# Tuning an antibody Fv against a Chloroflexota carbonic anhydrase

Target, carbonic anhydrase from Chloroflexota: MSKQQLPVIHCDALVVHCMDYRLQKFIQPWITVRFGYDNFDIISLAGAVHDYEMILKYVQMAVQIHNIGTVCLINHEDCRSYGKEGTYKRHKHDLQDAQNKIKALFPHLKVETFFLHLDGTFEPIS

Starting Fv, numbered sequentially along each chain: VH: DVQLQESGPSLVKPSQTLSLTCSVTGDSSTFNLYSWIRKFPGNRLEYMGYVNSLGYTDYNPSLKSRISITRDTSKNQYYLDLNSVTTEDTATYYCANLFKPYWGQGTLVTVSA VL: DIVLTQSPATLSVTPGNSVSLSCRASQSVDITVHWYQQKSHESPRLLIKYNDDLESGIPSRFSGSGSGTDFTLSINSVETEDFGMYFCQQQNEVPFTFGGGTKLEIK

A model of the two together, with the target as the first chain:
Amino acid sequence: MSKQQLPVIHCDALVVHCMDYRLQKFIQPWITVRFGYDNFDIISLAGAVHDYEMILKYVQMAVQIHNIGTVCLINHEDCRSYGKEGTYKRHKHDLQDAQNKIKALFPHLKVETFFLHLDGTFEPIS
Amino acid sequence: DVQLQESGPSLVKPSQTLSLTCSVTGDSSTFNLYSWIRKFPGNRLEYMGYVNSLGYTDYNPSLKSRISITRDTSKNQYYLDLNSVTTEDTATYYCANLFKPYWGQGTLVTVSA
Amino acid sequence: DIVLTQSPATLSVTPGNSVSLSCRASQSVDITVHWYQQKSHESPRLLIKYNDDLESGIPSRFSGSGSGTDFTLSINSVETEDFGMYFCQQQNEVPFTFGGGTKLEIK
């Protein structure tokens, strides 16, 4: 009995962002322009990388199911999940920490990080 | 409470393989990465490589031809094999998770004829 | 490989005085520099992560500053328990290199 080749199911990216309703008008068009229709998974959760362990489970799932090549992490200004600790510096540290950890766990992934301002500016974090 | 303990021979002859074990207790995390680091007699630290809980490895290019890092998830143990050792491989060897971080106590390995 | 150069190699200080330890990277590591302390016969202990984020349980007399290629660990009012080796480490890219260390000793 010969082994059949299974079809490859693929999208390019997983995008992780906050559920904050004020920002979806910026996030949804931006993701679509960046990755294209039908070409990305989305996780919308409170605080985005603030819940790092949950994000990891979905990164693994997207790799296994959709063979993604890119993870895009988006934190934002005035995040209520962070509360008073949600300074720009804290967000930058958390994004870079998540990036470094994910790259070490999934060495084949490109990990992009952004800080989204309330005015709709996507600031790259490197 | 996470504990890391290195074990293995304290003396290895030149040209042989240095083999060490890192035993991990108290770590229930699903996603882990364990590294080997060594400290030479001049207090210089060298990152050797890692293996993660998903089976990926990375090795310092300076050691790439001689090093193998493996794991046994059922025993929660991580292994270092360093082939073709010389006296320059004499060092204190640590296992660590550099991202938490957690460090073992270290074990001195002397390479001598 | 990213080379981290620490200076001075040895720093002698009287307890109560303040010191600064330098770490210079051969190329930018942005802020992904960690500082460790290692006392004799002990494992390295993380003091500061990501340049300036003080690890939980570490005294506030320790602080970090810098970015890109130049990083500094400052110890305000050195205490006798602070003597030992100090290493910077970059975790921006593999291999995760360490600096050569600075020995902090009593004057």
């Amino acid at each position: 009995m010969s082994k059949q080749q299974l079809p490859v199911i693929h999208c390019d990216a997983l995008v992780v962002h906050c559920m904050d309703y004020r920002l979806q008008k910026f996030i949804q068009p931006w993701i679509t322009v960046r990755f294209g229709y039908d070409n990305f998974d989305i996780i919308s959760l409170a605080g985005a990388v603030h819940d790092y362990e949950m994000i990891l489970k979905y990164v693994q799932m997207a790799v296994q199911i959709h063979n993604i090549g890119t993870v895009c992490l988006i934190n934002h200004e005035d995040c209520r999940s962070y509360g008073k600790e949600g300074t720009y510096k804290r967000h930058k540290h958390d994004l870079q920490d998540a990036q470094n950890k994910i790259k070490a766990l999934f060495p084949h992934l490109k990990v992009e990080t952004f800080f989204l301002h309330l005015d709709g500016t996507f600031e790259p974090i490197s | 409470d996470v504990q890391l303990q290195e074990s293995g021979p304290s003396l290895v002859k030149p040209s042989q393989t240095l083999s060490l074990t890192c035993s991990v207790t108290g770590d229930s995390s699903t996603f882990n990465l364990y590294s080997w680091i060594r400290k030479f007699p001049g207090n210089r630290l060298e990152y050797m490589g890692y293996v993660n809980s998903l089976g990926y490895t990375d090795y310092n290019p300076s050691l790439k031809s001689r090093i193998s890092i493996t794991r046994d998830t059922s025993k929660n143990q991580y292994y270092l094999d360093l082939n073709s050792v010389t006296t320059e491989d004499t060092a204190t060897y640590y296992c660590a998770n550099l991202f938490k971080p957690y460090w073992g106590q270290g074990t001195l390995v002397t390479v001598s004829a | 490989d990213i080379v981290l150069t620490q200076s001075p190699a040895t720093l002698s200080v009287t307890p109560g005085n303040s010191v600064s330890l330098s770490c210079r990277a051969s190329q930018s590591v942005d802020i992904t520099v960690h500082w460790y302390q290692q006392k004799s016969h002990e494992s390295p202990r993380l003091l500061i992560k990501y340049n300036d984020d003080l690890e939980s349980g570490i005294p506030s007399r320790f602080s970090g500053s810098g970015s890109g290629t130049d990083f500094t660990l400052s110890i305000n009012s050195v205490e006798t328990e602070d003597f030992g080796m100090y290493f910077c480490q970059q975790q921006n890219e593999v291999p995760f290199t360490f600096g050569g260390g600075t020995k902090l000793e009593i004057k």

All structures and binding outcomes here were predicted by computation, not measured.

## The light chain at target Gln96 and Asn100

Trial 1 mutated light-chain threonine 32, which only grazed target Asn100, to serine. The variant was predicted to bind far more strongly than the starting design and became the template for further mutations. Ser32 hydrogen-bonded to target Gln96 and Asn100, and light-chain Asp30 gained a salt bridge to target Lys92, though light-chain Tyr50 lost its bond to Asn100. Dropping the methyl probably let the hydroxyl reach these amides.

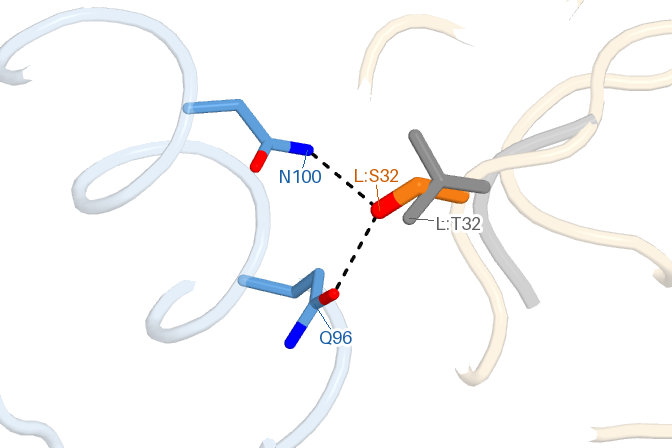
Light-chain threonine 32 (gray) to serine (orange), with target Gln96 and Asn100 (blue). Here and below, any dashes link polar atoms that lie close in one sampled model; the text follows the consensus of the predictions, so the two can differ.

Trial 2 changed light-chain tyrosine 50 to serine. The tyrosine had rested against target His93, Gln96 and Asp97 and hydrogen-bonded to Asp97. The mutation was predicted to weaken binding greatly. No reliable complex emerged, but serine was presumably too short to replace the ring.

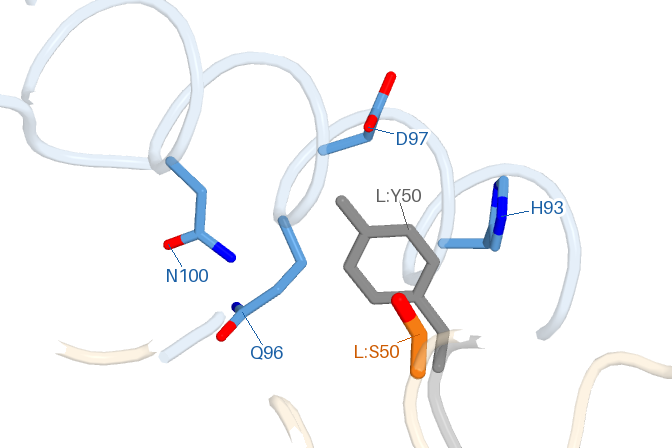
Light-chain tyrosine 50 to serine, overlaid on the template's pose, with target His93, Gln96, Asp97 and Asn100.

## The heavy chain around target Ala104 and Leu105

Trial 3 mutated heavy-chain leucine 33, which touched target Ala104, to valine. Predicted recognition improved, and this became the template. Val33 touched both target Ala104 and Leu105, suggesting that a shorter hydrophobic side chain fitted this helix end better.

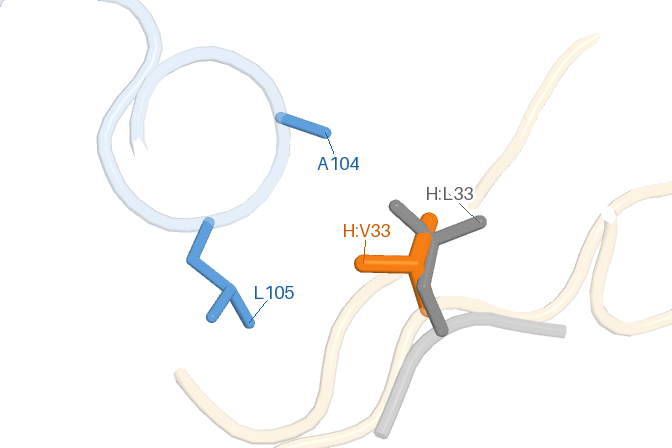
Heavy-chain leucine 33 to valine, with target Ala104 and Leu105.

Trial 4 changed heavy-chain leucine 54, which lay against target Phe106, to asparagine. The modelled variant bound less strongly than the template. Asn54 hydrogen-bonded to the backbone of target Leu105 but left Phe106, so the polar bond apparently did not repay the lost hydrophobic contact.

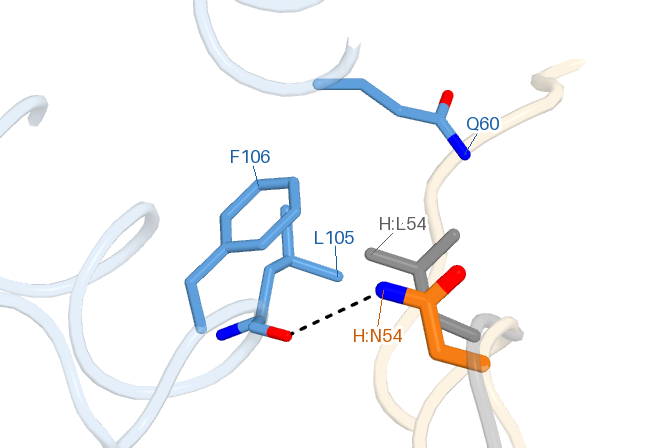
Heavy-chain leucine 54 to asparagine, with target Gln60, Leu105 and Phe106.

Trial 5 combined heavy-chain phenylalanine 31 to leucine with heavy-chain tyrosine 56 to asparagine. Phe31 had touched target Leu56, Gln60 and Leu105, and Tyr56 target Pro107 and His108. The pair was predicted to weaken binding. Leu31 lost Gln60, while Asn56 kept Pro107, lost His108 and bonded to the Leu105 backbone. Losing either ring could have been responsible.

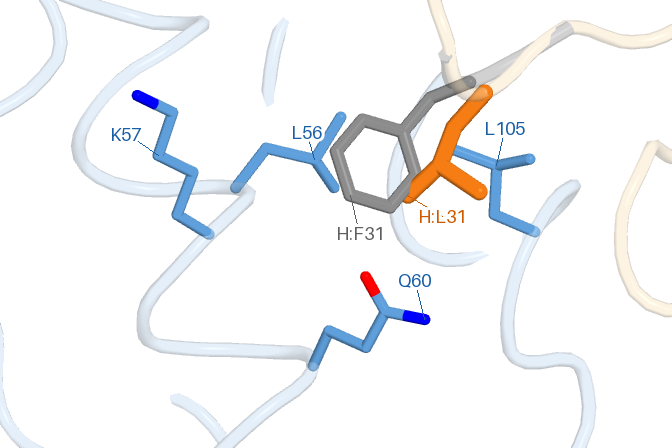
Heavy-chain phenylalanine 31 to leucine, with target Leu56, Lys57, Gln60 and Leu105.

Trial 6 changed heavy-chain phenylalanine 31, with those same neighbors, to tyrosine. Predicted recognition about equalled that of the template, which was kept. Tyr31 preserved the ring's contacts and added a hydrogen bond to target Gln60, perhaps worth no more than the bonds to water it replaced.

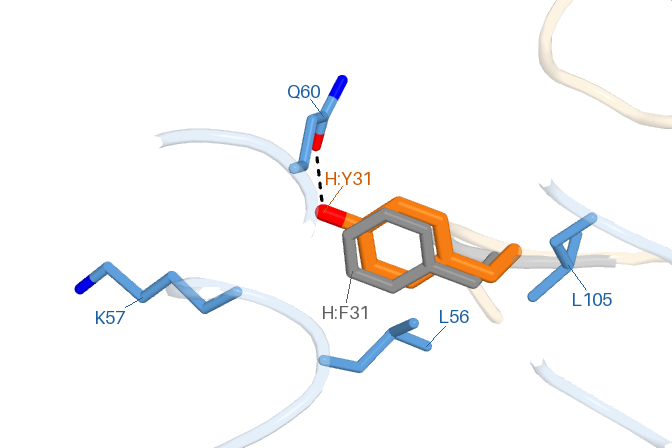
Heavy-chain phenylalanine 31 to tyrosine, with target Leu56, Lys57, Gln60 and Leu105.

Trial 7 paired heavy-chain tyrosine 50 to arginine with heavy-chain phenylalanine 99 to glutamine. Tyr50 had touched target Ala104 and hydrogen-bonded to its backbone, while Phe99 had covered target Asn100, Lys101 and Ala104. The variant was expected to bind far less strongly than the template. It could not be placed reliably on the target. Removing both rings around Ala104 was a plausible cause, but their effects could not be separated.

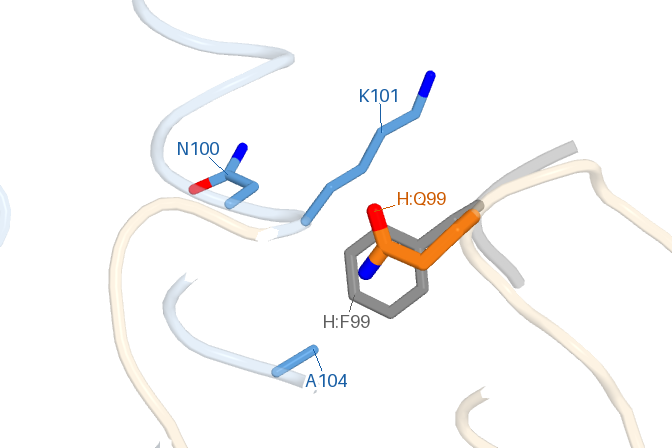
Heavy-chain phenylalanine 99 to glutamine, with target Asn100, Lys101 and Ala104.

Trial 8 mutated only heavy-chain phenylalanine 99, on that same patch, to tyrosine. This was predicted to weaken binding sharply. The ring kept its partners, but light-chain Ser32 and Tyr50 lost interactions with target Gln96, and light-chain Asp52 lost its bond to target His93. The added hydroxyl may have shifted the light chain, although the ring's own contacts did not explain the drop.

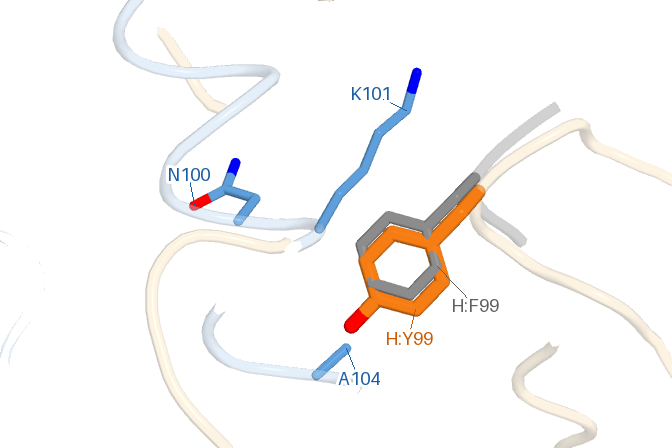
Heavy-chain phenylalanine 99 to tyrosine, with target Asn100, Lys101 and Ala104.

## The light-chain aspartates and the heavy-chain rings

Trial 9 changed light-chain aspartate 30 to threonine. On the target, the aspartate had formed a salt bridge with Lys92, hydrogen-bonded to Gln96 and touched Ser126. Predicted recognition was poorer than in the template. Thr30 kept Gln96 and Ser126, leaving the lost salt bridge as the likely cost.

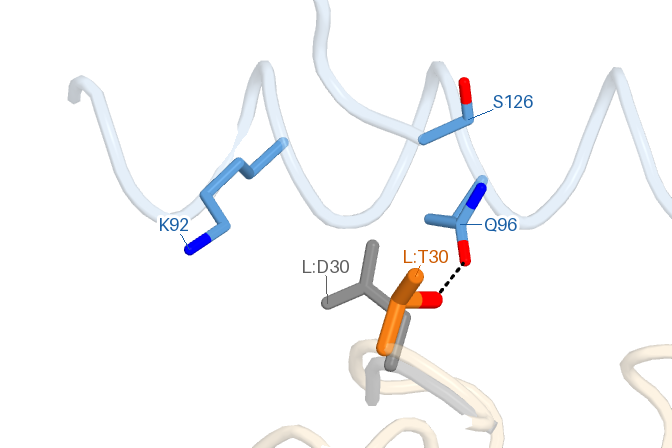
Light-chain aspartate 30 to threonine, with target Lys92, Gln96 and Ser126.

Trial 10 combined heavy-chain tyrosine 50 to arginine, beside target Ala104, with light-chain aspartate 53 to tyrosine. Asp53 had formed a salt bridge with target Arg90 and touched target His93. The modelled variant bound far less strongly than the template. Arg50 still touched Ala104 but lost the backbone bond, and Tyr53 lay against target Lys89, Arg90 and His93 without a salt bridge. Light-chain Asp30 also lost its bonds to target Lys92 and Gln96. Both mutations made the binder more positive, which probably suited this basic helix poorly.

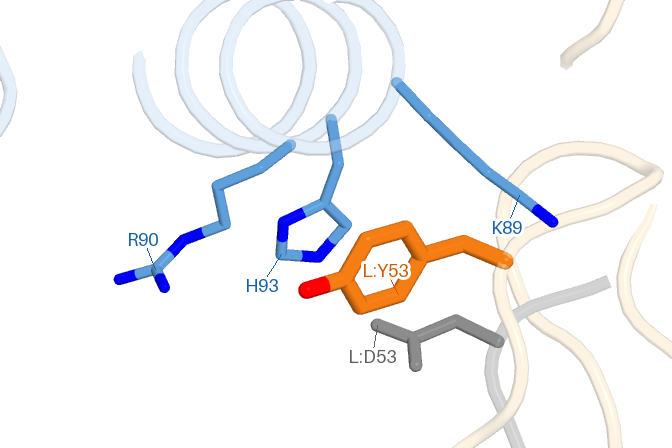
Light-chain aspartate 53 to tyrosine, with target Lys89, Arg90 and His93.

Trial 11 paired heavy-chain phenylalanine 31 to isoleucine with light-chain aspartate 30 to asparagine. Phe31 had contacted target Leu56, Gln60 and Leu105, and Asp30 target Lys92, Gln96 and Ser126. The pair was predicted to weaken binding greatly. Ile31 lost Gln60, and Asn30 exchanged the aspartate's contacts for a bond to the backbone of target Ile125. Both losses may have contributed.

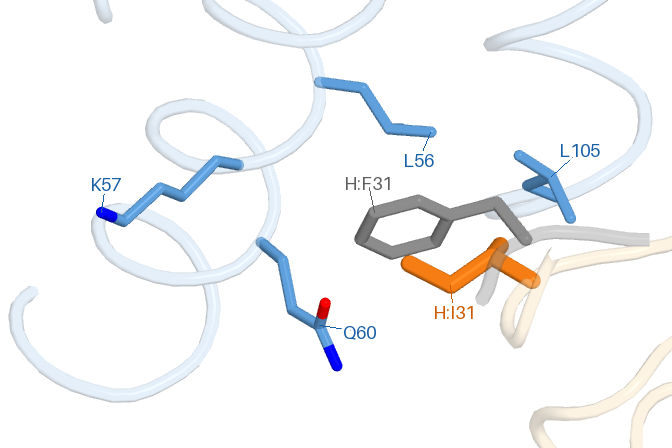
Heavy-chain phenylalanine 31 to isoleucine, with target Leu56, Lys57, Gln60 and Leu105.

## Around target Phe106, Asn100 and Lys92

Trial 12 combined heavy-chain leucine 54 to phenylalanine with light-chain glutamine 91 to asparagine. Leu54 had touched target Phe106, while Gln91 had scarcely reached target Asn100. Predicted recognition improved, and both mutations entered the template. Phe54 spread across target Gln60, Leu105 and Phe106, and light-chain Asn91 and Tyr50 both hydrogen-bonded to Asn100. Light-chain Asp30 and Ser32 lost their bonds to target Gln96. The gain could have come from the broader ring, the repositioned amide or both.

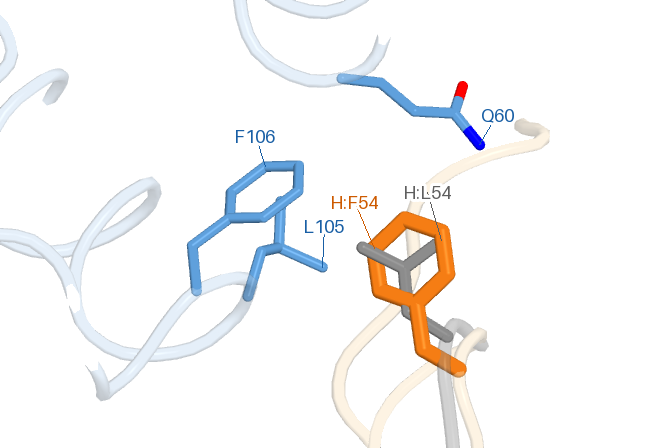
Heavy-chain leucine 54 to phenylalanine, with target Gln60, Leu105 and Phe106.

Trial 13 mutated light-chain aspartate 30, now making only its salt bridge to target Lys92, to asparagine. The variant was expected to bind about as strongly as the template, which was kept. Asn30 hydrogen-bonded to target Gln96 and the backbone of target Ile125, apparently offsetting the lost charge pair.

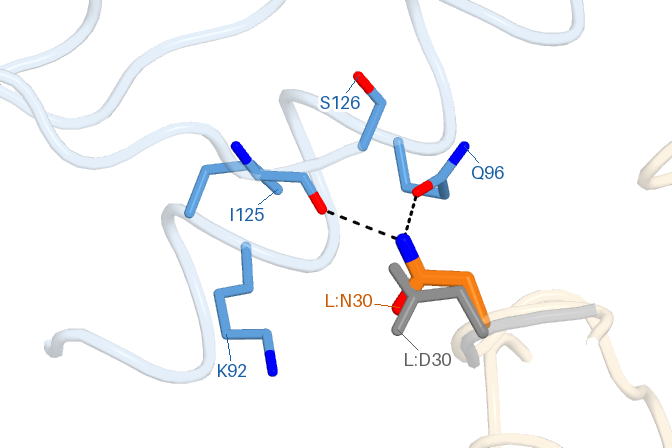
Light-chain aspartate 30 to asparagine, with target Lys92, Gln96, Ile125 and Ser126.

Trial 14 changed the same salt-bridging light-chain aspartate 30 to threonine. This was predicted to leave binding about unchanged and was not adopted. Thr30 hydrogen-bonded to target Gln96. Here that bond was a gain to set against the lost salt bridge, whereas in trial 9 aspartate had already made it, which may explain the different outcomes.

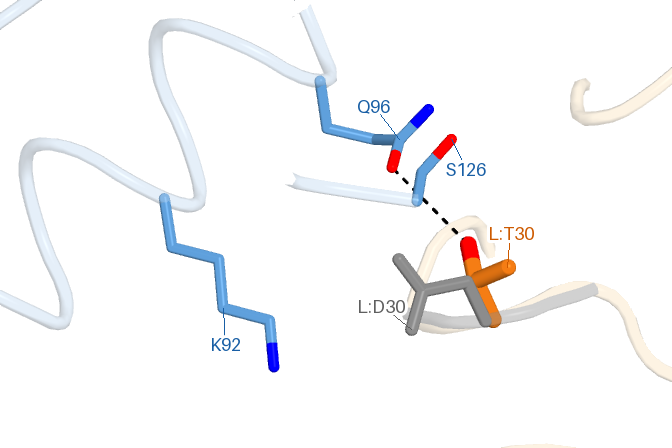
Light-chain aspartate 30 to threonine, with target Lys92, Gln96 and Ser126.

## The whole interface

The best design came from trial 12 and was predicted to bind far more strongly than the start, with a confidently modelled interface. Its new residues were heavy-chain Val33 and Phe54 and light-chain Ser32 and Asn91.

Final Fv: VH: DVQLQESGPSLVKPSQTLSLTCSVTGDSSTFNVYSWIRKFPGNRLEYMGYVNSFGYTDYNPSLKSRISITRDTSKNQYYLDLNSVTTEDTATYYCANLFKPYWGQGTLVTVSA VL: DIVLTQSPATLSVTPGNSVSLSCRASQSVDISVHWYQQKSHESPRLLIKYNDDLESGIPSRFSGSGSGTDFTLSINSVETEDFGMYFCQQNNEVPFTFGGGTKLEIK

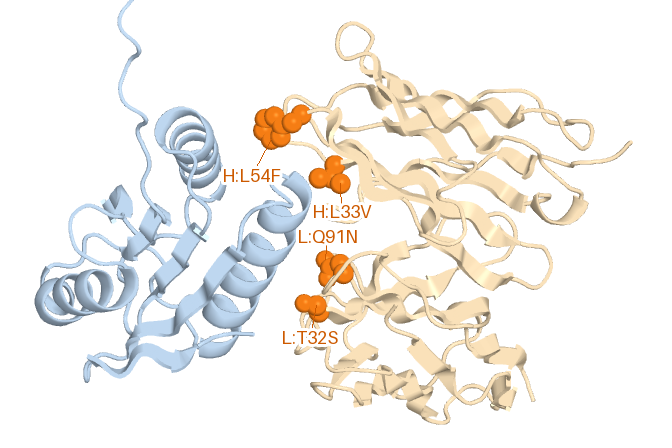
The final complex, with the target pale blue, the binder pale orange and the mutated side chains as orange spheres.

On the heavy chain, the predictions favored a largely aromatic surface around target Ala104 through Pro107: phenylalanine or tyrosine at 31, compact valine at 33, a hydrophobic residue at 54 and phenylalanine at 99. Heavy-chain Tyr50 and the untested Asn52 bonded to the target backbone, and Tyr56 covered target Pro107.

On the light chain, they favored Tyr50 against the helix and short polar side chains facing target Asn100, namely Ser32 and possibly Asn91, which was only tested together with heavy-chain Phe54. Light-chain Asp30, Asp52 and Asp53 paired with target Lys92, Lys89 and Arg90, respectively, although the final template tolerated asparagine or threonine in place of Asp30.

The predictions argued against light-chain Ser50, heavy-chain Asn54 and heavy-chain Tyr99, and against every tested combination that removed an interface ring. An extra hydrogen bond alone was no guarantee of stronger predicted binding.